The target is a bacterial 5-hydroxyisourate hydrolase: MKKFFAFVLVLFFSAAISAQKKELYQLSSHILDITTGKPAPDVVIRLEQLSENNTWSLVSRKTTDANGRVGDFLPYGEIRHQGTYKLVFETAPYFKRQQRDSFYPWIEVVFAISDNQHYHVPITVSPFGYATYKGN

The starting binder is an antibody Fv: VH: QVQLVQSGAEVKKPGASVKVSCKASGYSFTSDGYHWVRQAPGQGLEWMGRIIVDDDSTKYAPRLQDRVTMTRDTSTSTVYMELSSLRSEDTAVYYCARTNNTGVLAYWGQGTTVTVSS VL: DVVMTQSPLSLPVTLGQPASISCKSSQSLLNDDGITYLHWFQQRPGQSPRRLIYKASNRASGVPDRFSGSGSGTDFTLKISRVEAEDVGVYYCMQLLKGPHTFGQGTRLEIK

Predicted structure:
Amino acid sequence: MKKFFAFVLVLFFSAAISAQKKELYQLSSHILDITTGKPAPDVVIRLEQLSENNTWSLVSRKTTDANGRVGDFLPYGEIRHQGTYKLVFETAPYFKRQQRDSFYPWIEVVFAISDNQHYHVPITVSPFGYATYKGN
Amino acid sequence: QVQLVQSGAEVKKPGASVKVSCKASGYSFTSDGYHWVRQAPGQGLEWMGRIIVDDDSTKYAPRLQDRVTMTRDTSTSTVYMELSSLRSEDTAVYYCARTNNTGVLAYWGQGTTVTVSS
Amino acid sequence: DVVMTQSPLSLPVTLGQPASISCKSSQSLLNDDGITYLHWFQQRPGQSPRRLIYKASNRASGVPDRFSGSGSGTDFTLKISRVEAEDVGVYYCMQLLKGPHTFGQGTRLEIK
């Protein structure tokens, strides 16, 4: 009885947090390992912004959750986040933990934020290929 | 490459209104914020407010919010600042400034002198 | 309002010597996105402001490398490693984090 109630409460709490993130944060990402068909947890993702001198400045560094997601980049507020950004997916340690060699030391995806709408920038990944797209 | 050209100098009496224009050229008309900053003679810079041209959202300095209105005309790439109920302390040079892709005021107009005198 | 306090307000400097301007904010300028929203502008006599440094330490395009910015939280510094005649003017720090956005009082740099 107590374990069942606690399990149900955790599920509701997790769903409530997920539903609020798009309203609180402008940028999210997801990693799907296409060779396993499963998300890639515990992968570091760096968010960097392009400077005017064509150098990259670190904005934040986060780690994918059990569902392969980061949902809390770029909090909404009075500051607008227009600019050119890069997500750096540090995938090599993930593959090494699985005893798999990968061609990629990391993967970079460059994109622009041009308005105040939410952006989702995921990848699908294998040791020797990846794809990205603008999601929702 | 981006130029901001403001309307010419104005002389106004107390209680009148002034509307200053700021026309952008060489410019992509998305995601840009236009700020208005004024400078009284011999004084520092005072932020007045800003407009985001893609969604028409505005934020104004609380001391001015009852008297200032910022608008845009996307067909002419022009933003406007209107200040009503003018007082002598509103005598200043009024600048428009545009954000760039780093979110910082990269481009400034030449300034518009507004003189309020009886 | 976030109060921005510059020192000194007047800065006479010999050509070729370094200059340093302090700016303090009444609140932290570090946002939850990991970015510090403190910027530096130069206004030469009779001209519009020109941006020098953005987000505390990033030099704007076209600004000579003798200009640098540093600091975090509430304490910031603009440095000019070797002052040139063209550097004469008023320097302002500005916070662009919380409305109303605010400038420091300005620091007048002069050649002595």

Residues are numbered sequentially along each chain, and those of the antibody are marked heavy or light. Every structure and outcome here comes from computed models of the complex, and none is measured.

The site combines target strands, which carry Gln49, Ser57 and Val59, with neighbouring loops. At the start, target Glu52 forms a salt bridge with light Arg51 and hydrogen bonds with heavy Asn100, heavy Thr102, light Tyr54 and light Ser61. The target stretch from Leu74 to Gln82 meets both chains: CDR-L1 lies against its Leu74, Pro75 and Ile79, while heavy Asp55 pairs with its Arg80.

The first variant is light A60K in CDR-L2, where the alanine only grazes target Glu52 and Asn53. It ranks worse than the start and is set aside. The model cannot place this antibody on the target with confidence, so there are no new contacts to read. A lysine near a glutamate might seem attractive, but a long side chain may not fit here.

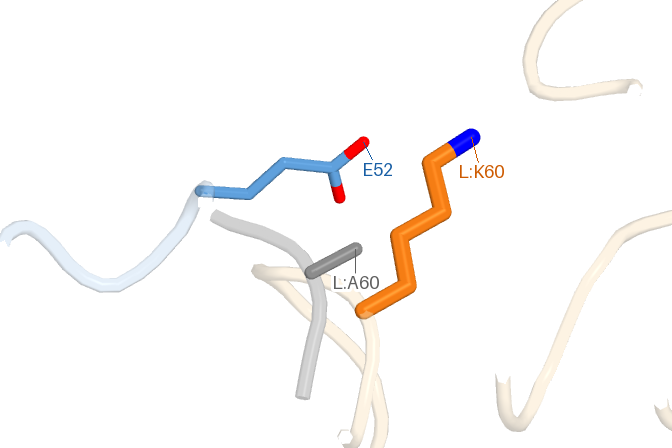
Light A60K near target Glu52, with the old side chain in gray, the new one in orange and the target in blue. Here and below, any dashes link polar atoms that lie close in one sampled model; the text goes by what most predictions agree on, which may be fewer bonds.

Light Y37F removes the hydroxyl from a CDR-L1 tyrosine that rests against target Ile79. The swap is predicted to be harmful, and the start remains the best design so far. No reliable pose emerges. Since phenylalanine keeps the ring, the hydroxyl probably matters, although the packing contact alone does not explain why.

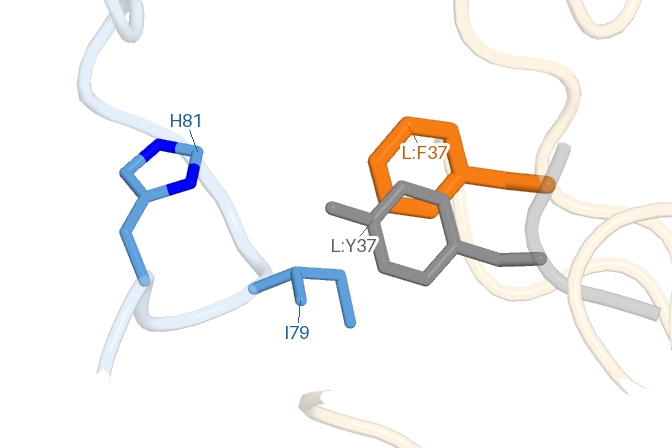
Light Y37F with target Ile79 and His81.

Heavy S57T adds a methyl group to a CDR-H2 serine at the fringe of target Arg80. The variant ranks about the same and is not kept. The threonine has no consistent contact with the target, suggesting that this position is too peripheral for so small a change to count.

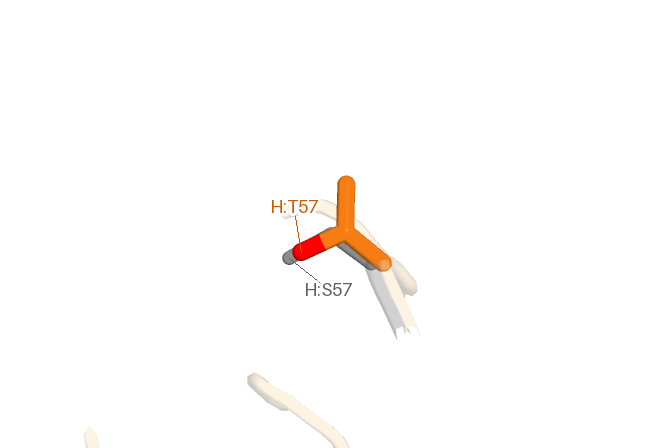
Heavy S57T, with the old binder laid onto the new pose and no target residue near enough to draw.

Light I35F puts an aromatic ring in CDR-L1, where isoleucine lies against target Val59. This variant is more likely to bind, by the model, and becomes the best design so far. The phenylalanine covers both Val59 and Gln49 of the target. Elsewhere, light Asp33 gains packing against target His81, while heavy Ile52 loosens from target Arg80. The broader side chain probably spans the strand surface more fully.

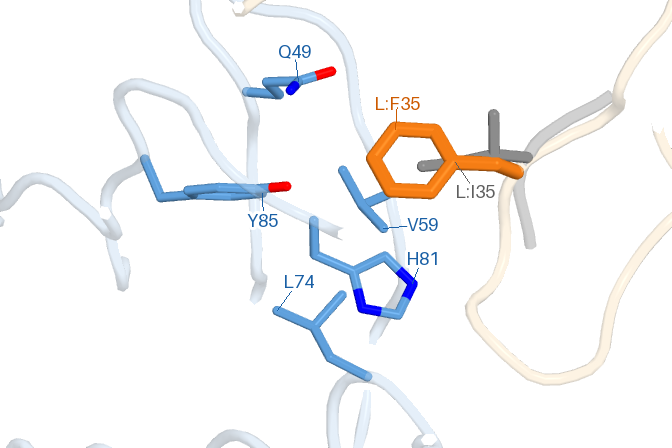
Light I35F among target Gln49, Val59, Leu74, His81 and Tyr85.

With light Phe35 in place, heavy I52E brings an acid to a CDR-H2 position that now only brushes target Arg80. The predicted effect is neutral, so the isoleucine stays. The glutamate packs against Arg80 and forms a salt bridge with it, while light Ser61 loses packing against target Glu52. An exposed charge pair may gain little over the contacts both partners give up with water.

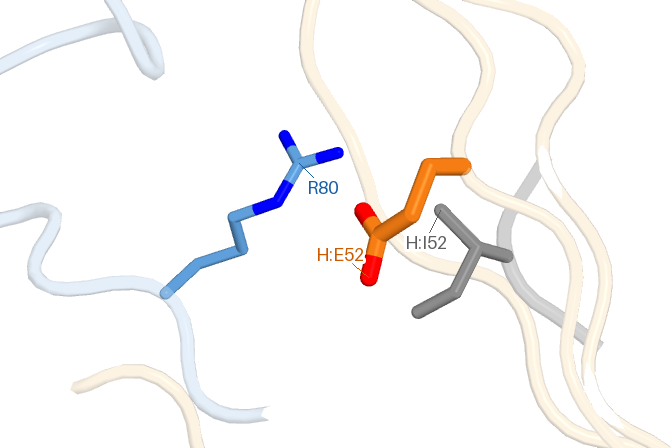
Heavy I52E beside target Arg80.

Light A60F replaces the small alanine at the edge of target Glu52 and Asn53 with a large hydrophobic ring. The variant ranks far worse than the best design so far and is dropped. Its placement on the target is uncertain. Lysine and phenylalanine differ in chemistry but are both much larger than alanine, which points to size as the likely problem.

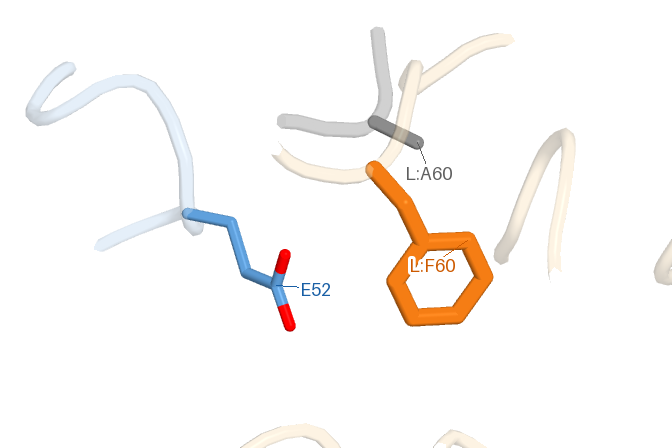
Light A60F near target Glu52.

Light A60K comes up again, this time in the design carrying light Phe35, where the alanine still makes only glancing contact with target Glu52 and Asn53. The swap is predicted to be very harmful, and alanine is retained. Once more the model settles on no dependable pose. Better packing in CDR-L1 evidently does not make up for a long side chain here.

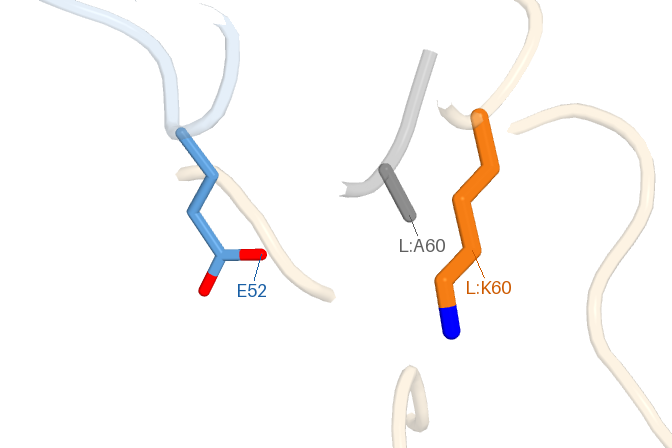
Light A60K shown with target Glu52.

Heavy I52Y places a tyrosine where the isoleucine just reaches target Arg80. It ranks better and is carried forward alongside light Phe35. The tyrosine lies against Arg80 and hydrogen bonds to the backbone of target Glu78, which also gains a salt bridge with heavy Arg50 and packing from light His101. Glutamate at this position engages only Arg80, so tyrosine's advantage may be that it holds the loop at separate points, helping its neighbours engage too.

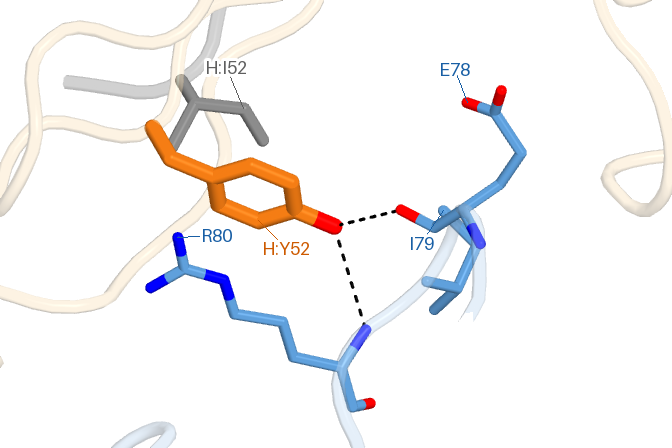
Heavy I52Y with target Glu78, Ile79 and Arg80.

Light S61G removes the side chain of a CDR-L2 serine whose backbone hydrogen bonds to target Glu52. The swap is predicted to be harmless, though it brings no gain and is not adopted. Glycine makes the same bond, which likely explains the tie: a main-chain contact can survive the loss of a side chain.

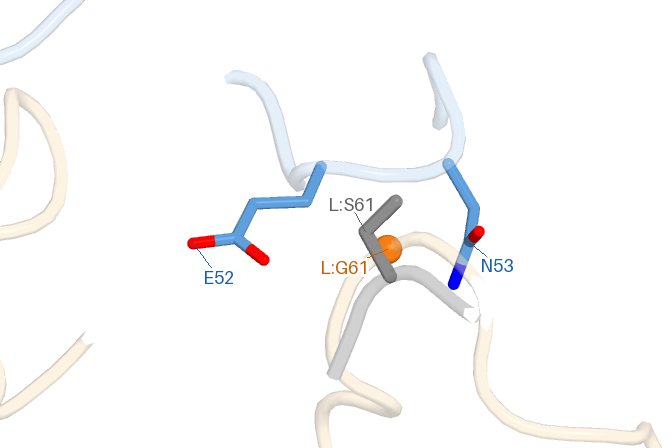
Light S61G beside target Glu52 and Asn53.

In CDR-L3, light H101Y enlarges a ring that sits against target Glu78. The variant ranks level with the best design so far, and histidine stays. The tyrosine hydrogen bonds to Glu78 and packs against target Ile79. Heavy Val104 also reaches Ile79, and the backbone of light Gly99 bonds to Glu78, but heavy Arg50 loses its salt bridge to that glutamate. The gains and the loss appear to cancel.

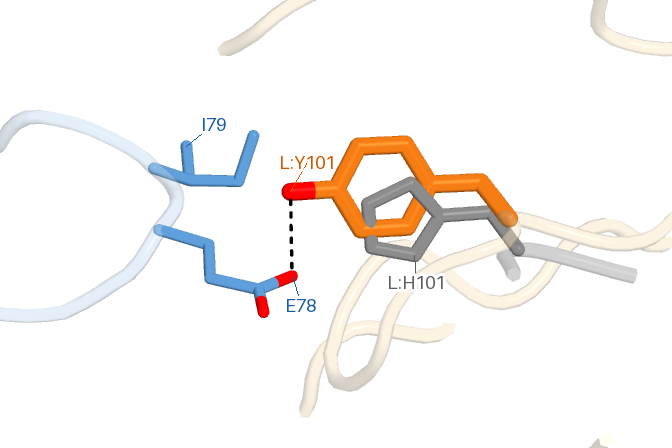
Light H101Y with target Glu78 and Ile79.

Light F35A cuts back to a methyl group the side chain that now contacts target Gln49, Val59 and His81. By the model, this variant is less likely to bind, so phenylalanine is kept. Alanine has no lasting contact with the target, and light Asp33 loses its packing against target Leu74 and Pro75. Together with the isoleucine comparison, this suggests that the ring both fills space and steadies the surrounding loop.

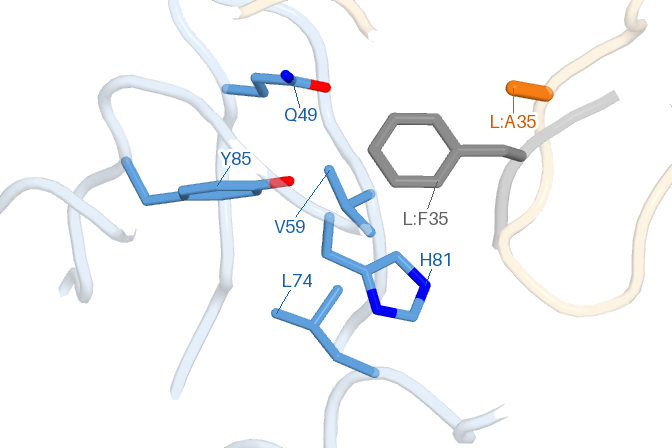
Light F35A among target Gln49, Val59, Leu74, His81 and Tyr85.

Light G99V adds a branched side chain in CDR-L3, where glycine scarcely meets target Glu78. The swap is predicted to be helpful and joins the best design so far. Valine packs against Glu78, and light Asp32 gains packing against target Pro75. In exchange, heavy Lys59 gives up its packing with Glu78, as does light Asp33 with target Leu74. Glutamate has a nonpolar stem beneath its charged tip, and covering that stem may be what valine contributes.

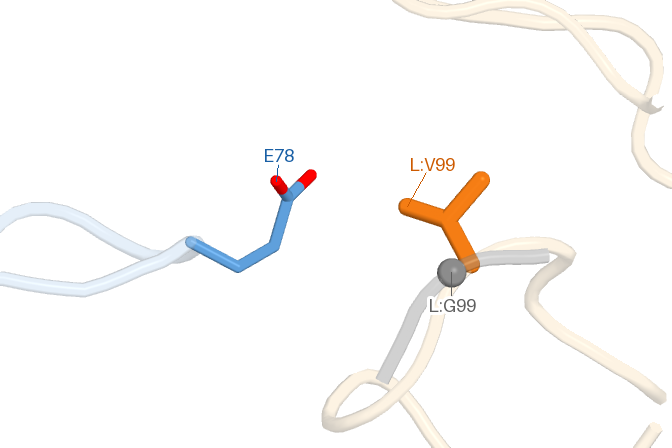
Light G99V beside target Glu78.

Light K55N exchanges a CDR-L2 lysine, hydrogen bonded to target Gln49, for a shorter, neutral amide. The variant ranks better, and the asparagine is carried forward. It makes only faint contact with Gln49, and the hydrogen bond is gone, so the contacts do not explain the gain. Possibly, confining a flexible, charged lysine costs more than its bond returns.

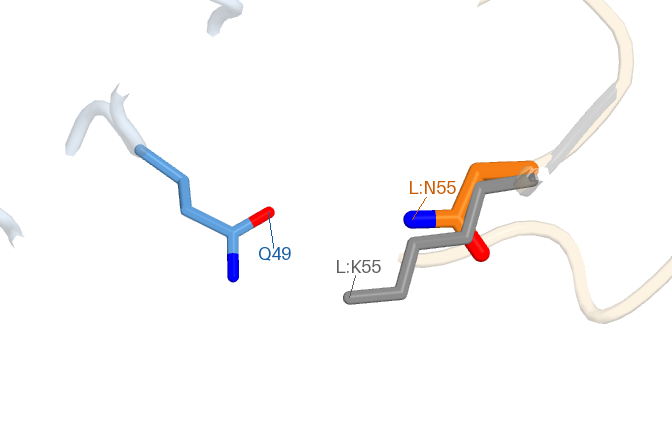
Light K55N near target Gln49.

Heavy N101D introduces a negative charge in CDR-H3, at an asparagine whose backbone hydrogen bonds to the backbone of target Gly83. The model finds it about as likely to bind, and the swap is left behind. Aspartate preserves that bond. Its similar shape probably leaves the loop as it was, and its charge finds no evident partner.

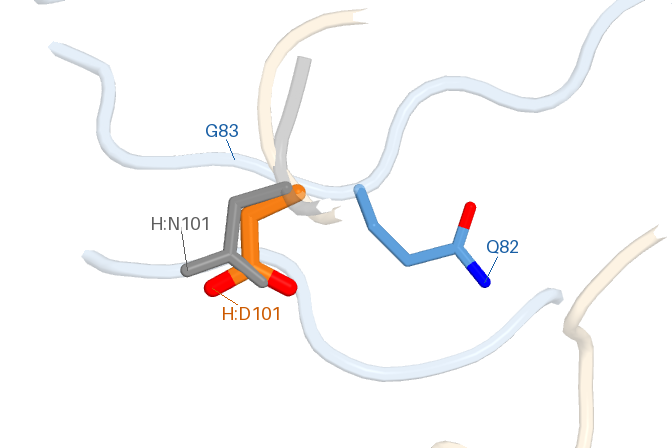
Heavy N101D with target Gln82 and Gly83.

Light G34W puts the largest side chain at a CDR-L1 glycine that skims target Val59. It ranks far worse, so glycine remains. The tryptophan packs against target Leu58 and Val59 and makes a backbone-to-backbone hydrogen bond with Val59, while light His101 loses its hydrogen bond to target Glu78. The local contacts give little hint of so large a drop. Glycine may permit a loop shape that tryptophan strains, or the added bulk may shift the antibody on the site.

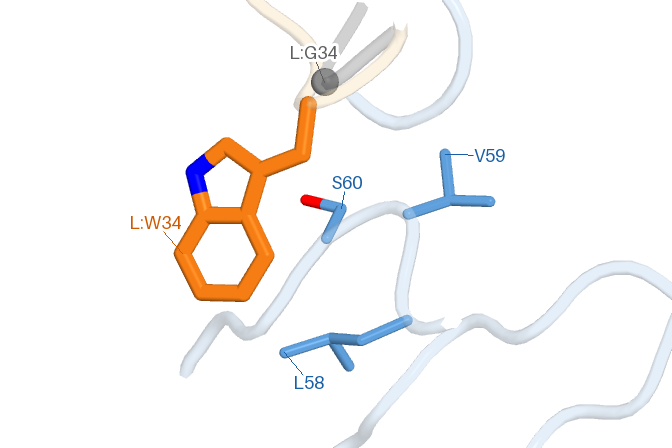
Light G34W with target Leu58, Val59 and Ser60.

Light S61K offers a positive charge where serine lies against target Glu52 and bonds to it through the backbone. The ranking is essentially unchanged, and serine stays. Lysine keeps the backbone bond, loses the packing and forms no salt bridge. As with glycine, the main chain seems to be what matters at this position.

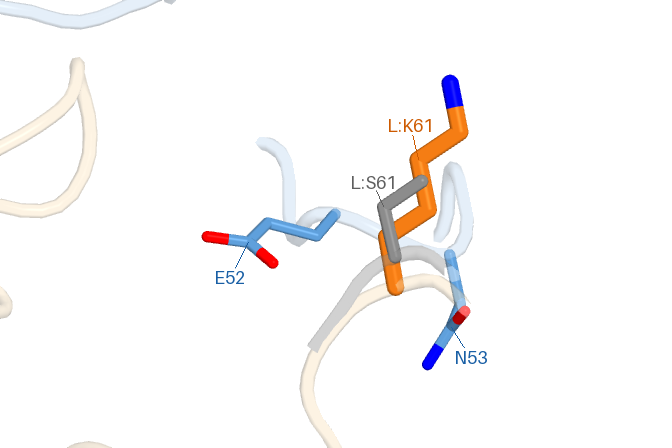
Light S61K beside target Glu52 and Asn53.

Light D33F replaces a CDR-L1 aspartate that nestles against target Pro75 and His81 and hydrogen bonds to the histidine. The variant is less likely to bind, by the model, and is not kept. Phenylalanine contacts target Pro75 and Gly77 but no longer His81. Light Phe35 gains packing against target Leu74, and light Tyr37 gains a hydrogen bond to His81, yet these apparently cannot replace the aspartate's close polar fit.

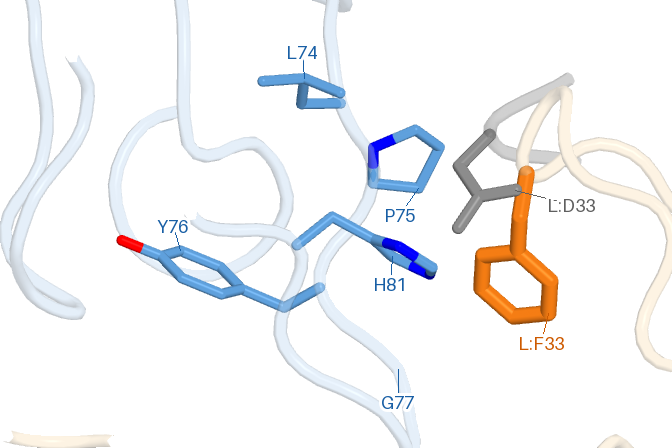
Light D33F among target Leu74, Pro75, Tyr76, Gly77 and His81.

The best design overall carries heavy I52Y with light I35F, K55N and G99V. It ranks far better than the start, and its interface is predicted with confidence.

Its sequence is: VH: QVQLVQSGAEVKKPGASVKVSCKASGYSFTSDGYHWVRQAPGQGLEWMGRIYVDDDSTKYAPRLQDRVTMTRDTSTSTVYMELSSLRSEDTAVYYCARTNNTGVLAYWGQGTTVTVSS VL: DVVMTQSPLSLPVTLGQPASISCKSSQSLLNDDGFTYLHWFQQRPGQSPRRLIYNASNRASGVPDRFSGSGSGTDFTLKISRVEAEDVGVYYCMQLLKVPHTFGQGTRLEIK

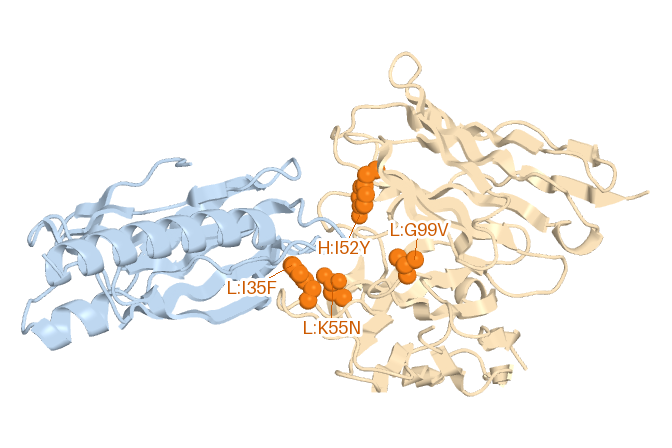
The whole final complex, with the target in pale blue, the binder in pale orange and the side chains that differ from the start as orange spheres.

The predictions favor a binder that holds the target's Glu78 to His81 loop with both packing and polar contacts. Tyrosine at heavy 52 supplies a ring for target Arg80 and a hydrogen bond to the loop backbone, with heavy Asp54 and Asp55 matching the arginine's charge. Target Glu78 is met by the positive charges of heavy Arg50 and Lys59, by light His101 and by a compact nonpolar valine at light 99. Light Tyr37, preferred with its hydroxyl, joins light Leu96 against target Ile79, and the small, polar light Asp33 suits target His81.

On the strands, the model prefers an aromatic ring at light 35 over target Gln49 and Val59, and neutral asparagine over lysine at light 55. Target Glu52 keeps its polar partners from the start: light Arg51, light Tyr54, the backbone of light 61, heavy Asn100 and heavy Thr102.

The changes to avoid, by these predictions, are bulk at light Ala60 or Gly34, phenylalanine at light 33 or 37, and trimming light 35. The swaps tried at heavy 57, heavy 101, light 61 and light 101 make little difference. An added contact is not enough to improve a design, so each one needs weighing against what the rest of the interface gives up.